# Mutations in a minibinder against a Chloroflexota response regulator receiver sensor signal transduction histidine kinase

Target sequence (possibly a single domain of the protein): MRILYVEDNPANISLLQRVARMGGHEVLYYNEGEKALENFASDNPDLILMDLQLAGKMGGLDVVRKLRSDGVSKPIVAVTAYAMMGDKERCLEAGCDAYLSKPLPVAELVEMVSMYQEKVNAAAAAATASAPTPEKPAVTTAPEKNNRCARCRSEAGSCS

Starting minibinder: MKSKSKKRRARRNFVYQMMEAYQEMQEEMEQNPGDSDKQKEIIEEYMKRFDKIEKEYEKMMKQ

This is the structural model for those sequences.
Amino acid sequence: MRILYVEDNPANISLLQRVARMGGHEVLYYNEGEKALENFASDNPDLILMDLQLAGKMGGLDVVRKLRSDGVSKPIVAVTAYAMMGDKERCLEAGCDAYLSKPLPVAELVEMVSMYQEKVNAAAAAATASAPTPEKPAVTTAPEKNNRCARCRSEAGSCS
Amino acid sequence: MKSKSKKRRARRNFVYQMMEAYQEMQEEMEQNPGDSDKQKEIIEEYMKRFDKIEKEYEKMMKQ
Repeated sequence: MRILYVEDNPANISLLQRVARMGGHEVLYYNEGEKALENFASDNPDLILMDLQLAGKMGGLDVVRKLRSDGVSKPIVAVTAYAMMGDKERCLEAGCDAYLSKPLPVAELVEMVSMYQEKVNAAAAAATASAPTPEKPAVTTAPEKNNRCARCRSEAGSCS
Repeated sequence: MKSKSKKRRARRNFVYQMMEAYQEMQEEMEQNPGDSDKQKEIIEEYMKRFDKIEKEYEKMMKQ
């Protein structure tokens, strides 16, 4: 999986690079949002980690809004020091899919990278192996075995 | 030897050791606010520790 990290702190970049090597992932990084945008189409990452407090003219959310405006649907994880200060709501409105609080939570970072790798693997498997799946008959859906709670219906809404 | 169990232990040890080292680095950097030369020194020192943690992970994965 190819991961784009927009971050200017070399310790944070190094941490992600080591987590990525553990999982066999590639990391591309930029210290500025504008450079990430300029190279985005060529880089074609599978996952974006976006520091919201970037040096330069563009903040991280400005980059996210630009990516979404350009039609990018790839997962974007915001990285923020101020999650409790309403940044979560702003991230969702800008188009982020998730967020991580600074200092980077190593265990959550490892889990998140693994989860998105599984999504990428599942999408790739579906694209290459979809031919054997579509012929399954829609036969054994057995809604008739599904009794709508008959006891609940007879007790006029007092059923717990 | 149970390779799944070793893989889980190796990953768990990596995560815990990196968490501890990263937290210690942050604390040292917080003791030196605004001193960019000192903070660079701290980061370089801890990158050596991160290297050791990563090598230990690789060693555990090799059996």

All structures and binding effects described here are computational predictions, not measurements.

## Step 1: R11->Q

R11->Q leaves predicted binding about level with the parent sequence, the best design so far. In binder helix 1, R11 lies against target M22 and V110 and hydrogen-bonds to target S114. The shorter, neutral glutamine keeps only the M22 contact, suggesting that the others add little.

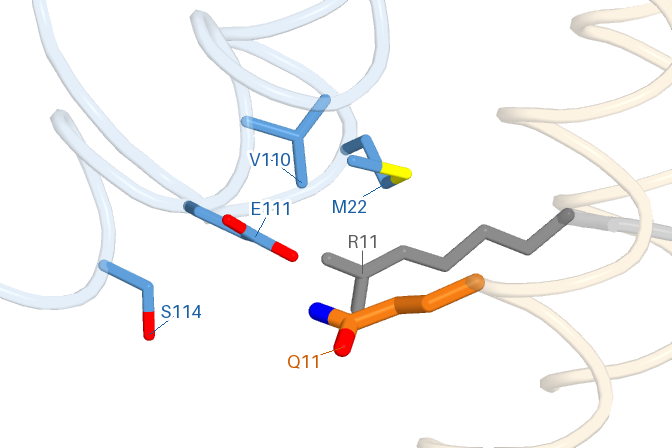
R11->Q near target M22, V110, E111 and S114, with the old side chain in gray, the new one in orange and target residues in blue. Here and below, any dashes link polar atoms that lie close in one sampled model; the text follows the consensus of the predictions, so the two can differ.

## Step 2: M47->L

With M47->L, the binder is more likely to bind, by the model. The methionine in helix 2 rests on target S14, whereas leucine only grazes target P10, A11, S14 and R18. Elsewhere, binder Y22 gains a hydrogen bond to the backbone of target L104, so the more compact side chain may let the binder settle better. The mutation is carried forward.

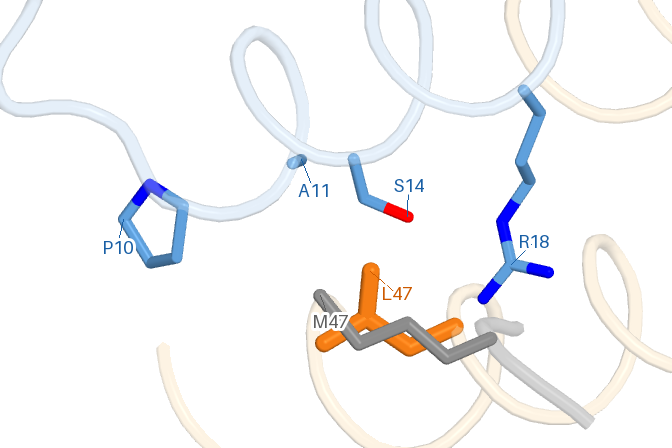
M47->L with target P10, A11, S14 and R18.

## Step 3: Y46->W

The predicted effect of Y46->W is strongly negative. Neither residue makes a steady target contact from this helix 2 position. Binder M18 gains contact with target R18, while binder Q26 loses target P103. The larger ring may disturb the arrangement of the helices, though the contacts do not establish a cause.

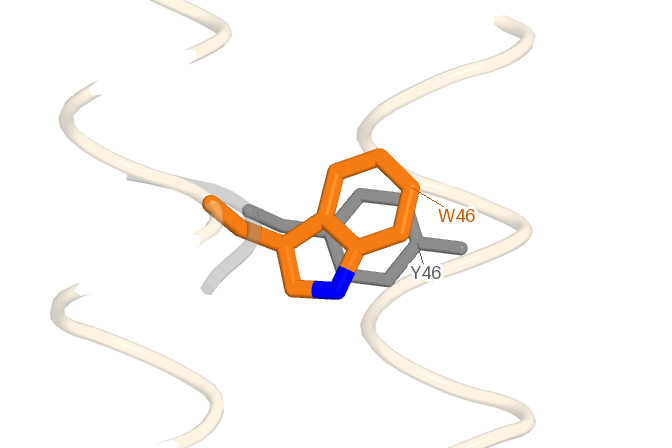
Y46->W, with no target residue near enough to be drawn.

## Step 4: E54->A

E54->A makes the binder much less likely to bind, by the model. From helix 2, E54 lies against target R18 and forms salt bridges with target R18 and R21. Alanine has no charge and only brushes R18, and binder F50 also loses its contact with that arginine. Binder E58 picks up a salt bridge to R21, which apparently cannot compensate. The parent sequence is kept.

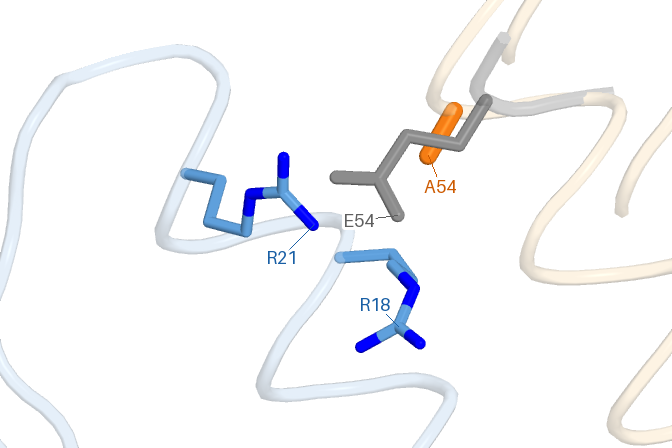
E54->A with target R18 and R21.

## Step 5: Q26->V

Q26->V has essentially no predicted effect and is not adopted. Both side chains reach from helix 1 to target P103, in a loop, and binder V15 gains contact with target M22. Resting on the proline ring appears not to require the glutamine amide.

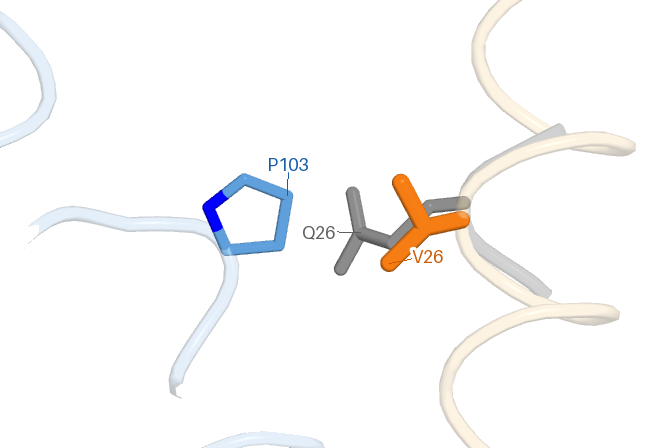
Q26->V with target P103.

## Step 6: Q23->N + E30->R + Y57->F

For Q23->N + E30->R + Y57->F, the predicted effect is positive. Positions 23 and 30 in helix 1 have no steady target contact before or after. In helix 2, F57 lies on target M22 as the tyrosine does, and binder V15 and M18 gain contacts with target M22 and R18, respectively. A ring without a hydroxyl may suit the nonpolar methionine, but no single mutation can be credited. All three enter the parent sequence.

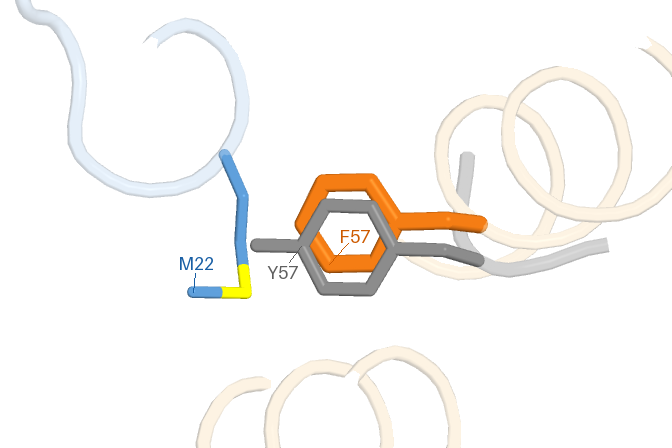
Y57->F with target M22.

## Step 7: Y46->W

In the updated parent sequence, Y46->W leaves the binder less likely to bind, by the model. Again neither ring touches the target consistently, so the contacts do not explain the loss. Tryptophan is disfavored here in both backgrounds, and Y46 stays.

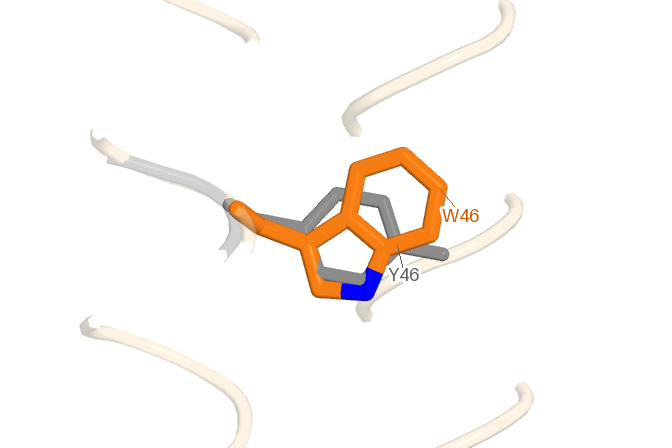
Y46->W, with the old binder laid onto the new pose and no target residue close enough to be drawn.

## Step 8: I43->F

The predicted effect of I43->F is about neutral. In helix 2, isoleucine contacts target A11, and the larger phenylalanine extends to target P10 and S14 as well. Binder M18 gains target V106, but binder Y22 loses its hydrogen bond to the target L104 backbone. These changes may offset one another, and I43 is retained.

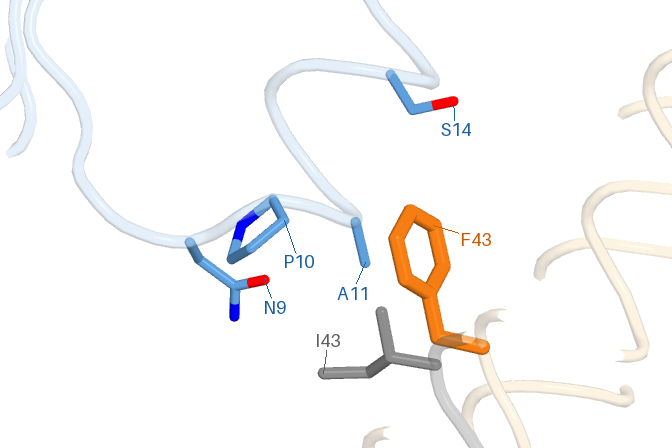
I43->F with target N9, P10, A11 and S14.

## Step 9: R11->K

After R11->K, the binder is about as likely to bind as before, by the model. In this parent sequence, binder R11 contacts only target M22, and lysine does the same. Together with the glutamine result, this suggests that a flexible side chain suffices, charged or not. R11 remains.

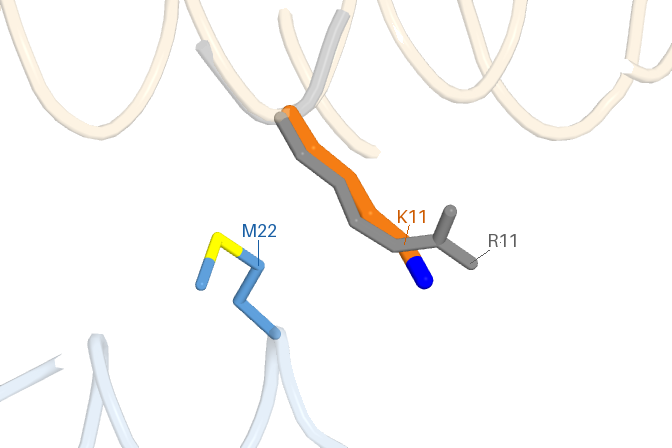
R11->K with target M22.

## Step 10: F14->I

F14->I has a strongly negative predicted effect. In helix 1, F14 lies against target R18 and M22, where its flat ring can cover their long side chains. The isoleucine variant yields no reliable pose, so its contacts cannot be assessed. A smaller, branched residue probably fails to fill this space, and F14 is kept.

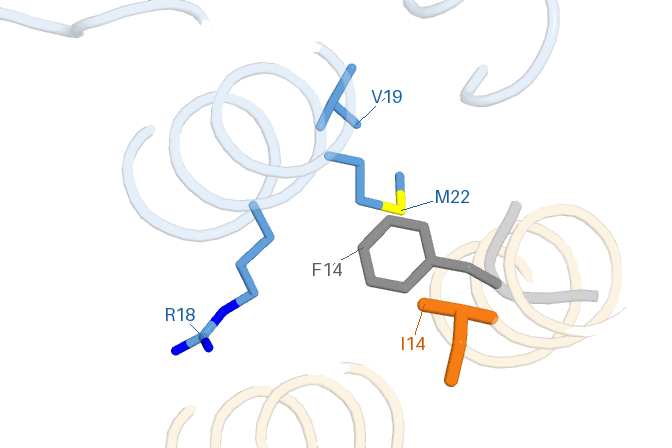
F14->I with target R18, V19 and M22.

## Step 11: M19->L

By the model, M19->L makes binding far less likely. Both residues contact target V106 from helix 1, but with leucine, binder V15 loses target V110. The flexible, unbranched methionine may fit this hydrophobic surface in a way that leucine cannot. The substitution favored at binder position 47 is thus rejected here.

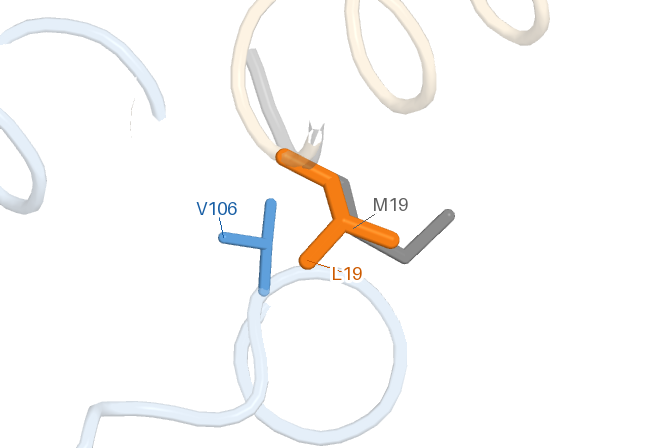
M19->L with target V106.

## Step 12: V15->Y

The predicted effect of V15->Y is large and negative. In helix 1, valine sits against target M22 and V110. Tyrosine keeps both and adds target V19, while binder E54 no longer lies against target R18. The ring is probably too bulky for this space and may shift the binder, so V15 stays.

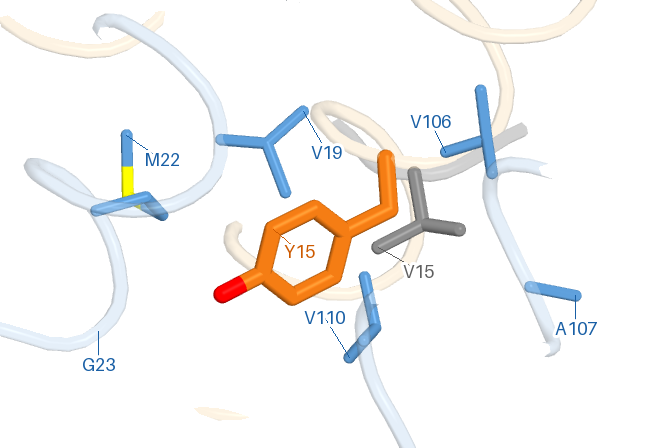
V15->Y with target V19, M22, G23, V106, A107 and V110.

## Step 13: F50->Y

Carrying F50->Y, the binder is much less likely to bind, by the model. F50 in helix 2 rests on target R18, and tyrosine contacts target S14 as well. The added hydroxyl may crowd the target helix or be partly buried without a hydrogen-bond partner. The mutation is discarded.

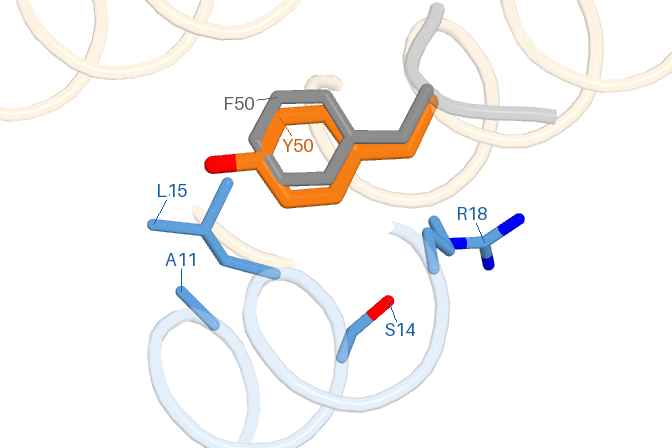
F50->Y with target A11, S14, L15 and R18.

## Step 14: Q26->V

Q26->V, now in a parent sequence that includes the step 6 mutations, again leaves predicted binding about unchanged. Valine preserves the contact with target P103, supporting the idea that either a polar or a nonpolar side chain serves here. Q26 is retained.

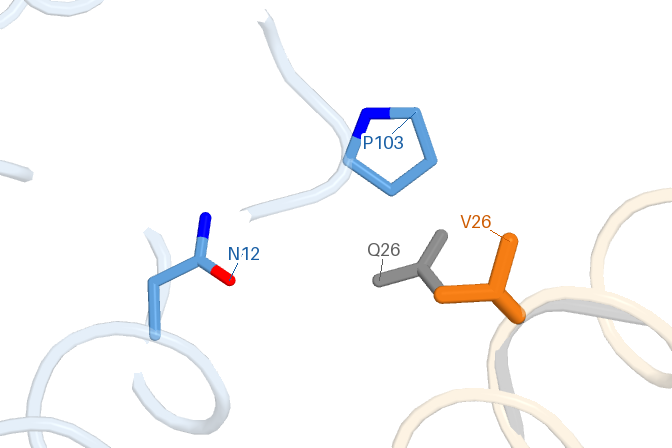
Q26->V with target N12 and P103.

## Step 15: F50->G

F50->G has a positive predicted effect. The ring's contact with target R18 gives way to hydrogen bonds between that arginine and the binder backbone at G50 and L47. Binder Y46, previously without a steady contact, now lies on target A11 and hydrogen-bonds to its backbone.

Glycine usually destabilizes helices, but here removing the side chain seems to open room for R18 and let helix 2 approach the target. Crowding would also account for the tyrosine result. G50 joins the parent sequence.

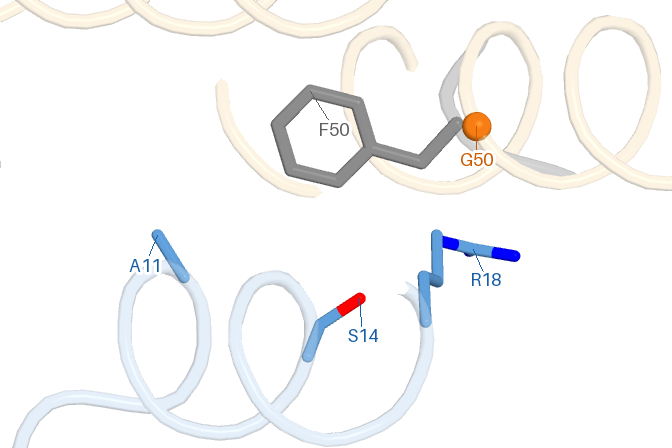
F50->G with target A11, S14 and R18.

## Step 16: E54->Y

E54->Y makes the binder less likely to bind, by the model. Tyrosine still lies against target R21 but cannot form the glutamate's salt bridges with target R18 and R21. Binder F14 also loses target V19, and binder V15 loses target A107. With both a small and a large neutral replacement disfavored, the negative charge is probably what matters, and E54 is kept.

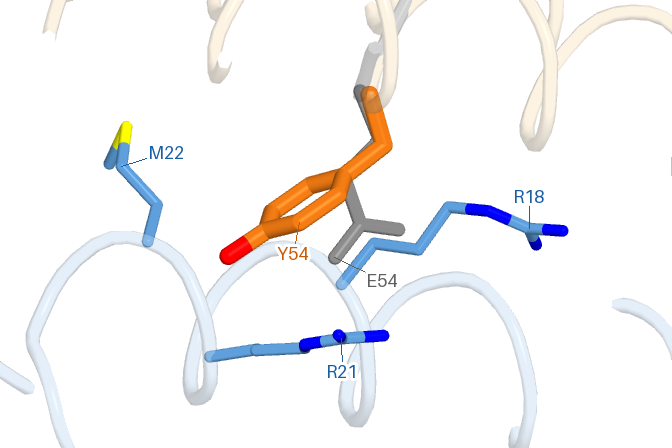
E54->Y with target R18, R21 and M22.

## Step 17: Y22->S + Y46->R + F57->Y

Together, Y22->S + Y46->R + F57->Y have a strongly negative predicted effect. Binder Y22, in helix 1, contacts target L15, P103, L104 and V106 and hydrogen-bonds to target N12 and the L104 backbone. Serine holds none of these. At binder position 46, arginine gives up the interactions with target A11 and brings a positive charge close to target R18.

Binder Y57 still rests on target M22, and binder M18 gains target V106. The missing ring at position 22 and charge repulsion are both plausible causes, but their effects cannot be separated. None of the mutations is kept.

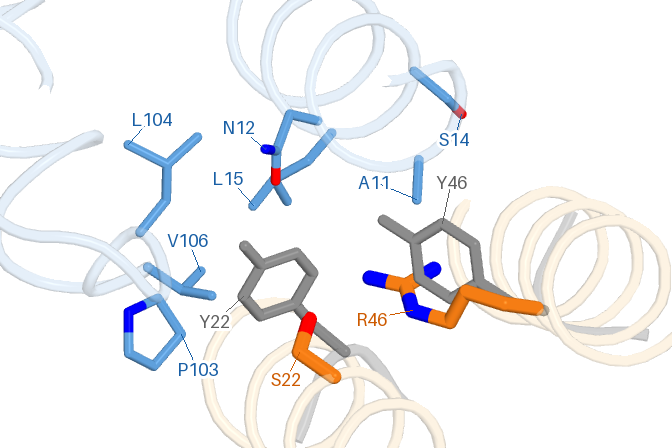
Y22->S + Y46->R with target A11, N12, S14, L15, P103, L104 and V106.

## Step 18: M25->L + L47->R + F57->L

The combination M25->L + L47->R + F57->L is less likely to bind, by the model. In helix 1, M25 rests on target A11, which leucine only skims. In helix 2, R47 keeps the backbone hydrogen bond to target R18, and L57 keeps the contact with target M22. Looser packing or added positive charge near R18 could contribute, but no cause is isolated. The parent sequence stands.

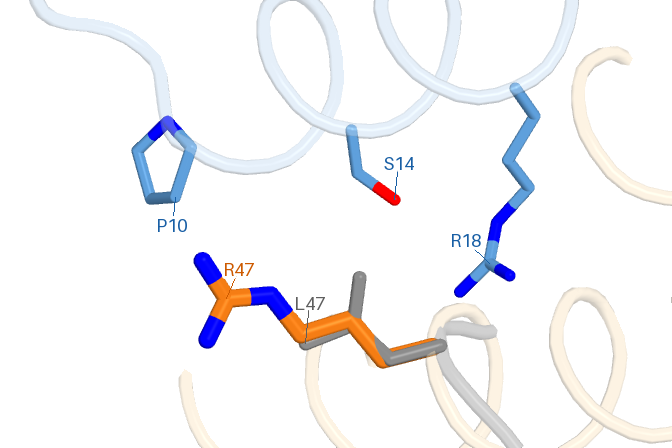
L47->R with target P10, S14 and R18.

## Step 19: V15->T

Predicted binding is roughly the same with V15->T, which is not adopted. Threonine resembles valine in size and branching, and keeps the contacts with target A107 and V110 while losing target M22. Set beside the tyrosine result, this suggests that compactness matters more here than being wholly nonpolar.

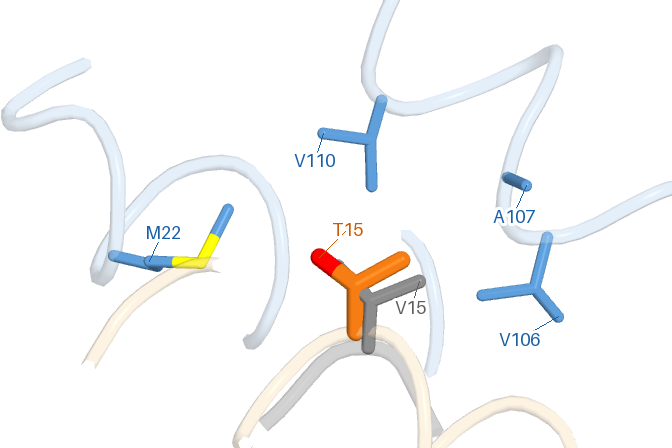
V15->T with target M22, V106, A107 and V110.

## Final design and interface preferences

The best design carries Q23->N + E30->R + M47->L + F50->G + Y57->F. By the model, it is far more likely to bind than the starting minibinder, and its interface is predicted with confidence.

Final sequence: MKSKSKKRRARRNFVYQMMEAYNEMQEEMRQNPGDSDKQKEIIEEYLKRGDKIEKEFEKMMKQ

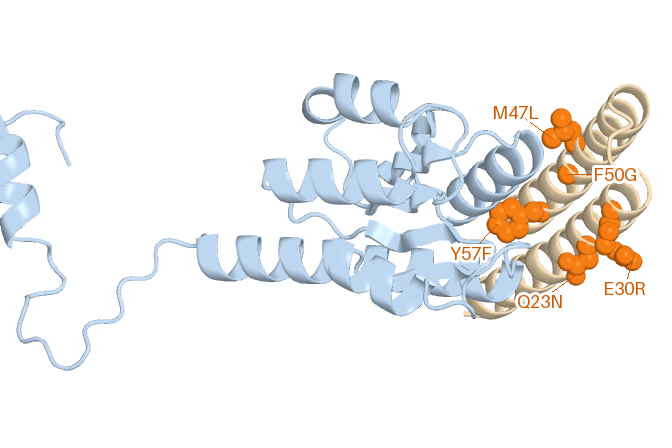
The final complex, with the target in pale blue, the binder in pale orange and side chains that differ from the start as orange spheres.

On helix 1, the predictions favor a close fit to a largely hydrophobic target surface. Binder F14 lays a ring over target R18, V19 and M22, a compact valine or threonine at position 15 meets target A107 and V110, and a flexible methionine at position 19 meets target V106. Binder Y22 both packs and hydrogen-bonds between target N12, L15 and the P103–L104 loop, although it is replaced only in combination. Binder positions 11 and 26 tolerate the substitutions tried.

On helix 2, the predictions favor negative charge and room for the target's arginines. Binder E54 pairs with target R18 and R21, and binder D51 also pairs with R18. Glycine is preferred at position 50 and leucine at 47, where the backbone bonds to R18. Binder Y46 engages target A11, and binder F57 covers target M22.

The predictions argue against isoleucine at binder position 14, leucine at 19, tyrosine at 15 or 50, tryptophan at 46 and loss of the charge at 54. More tentatively, they discourage positive charge near target R18.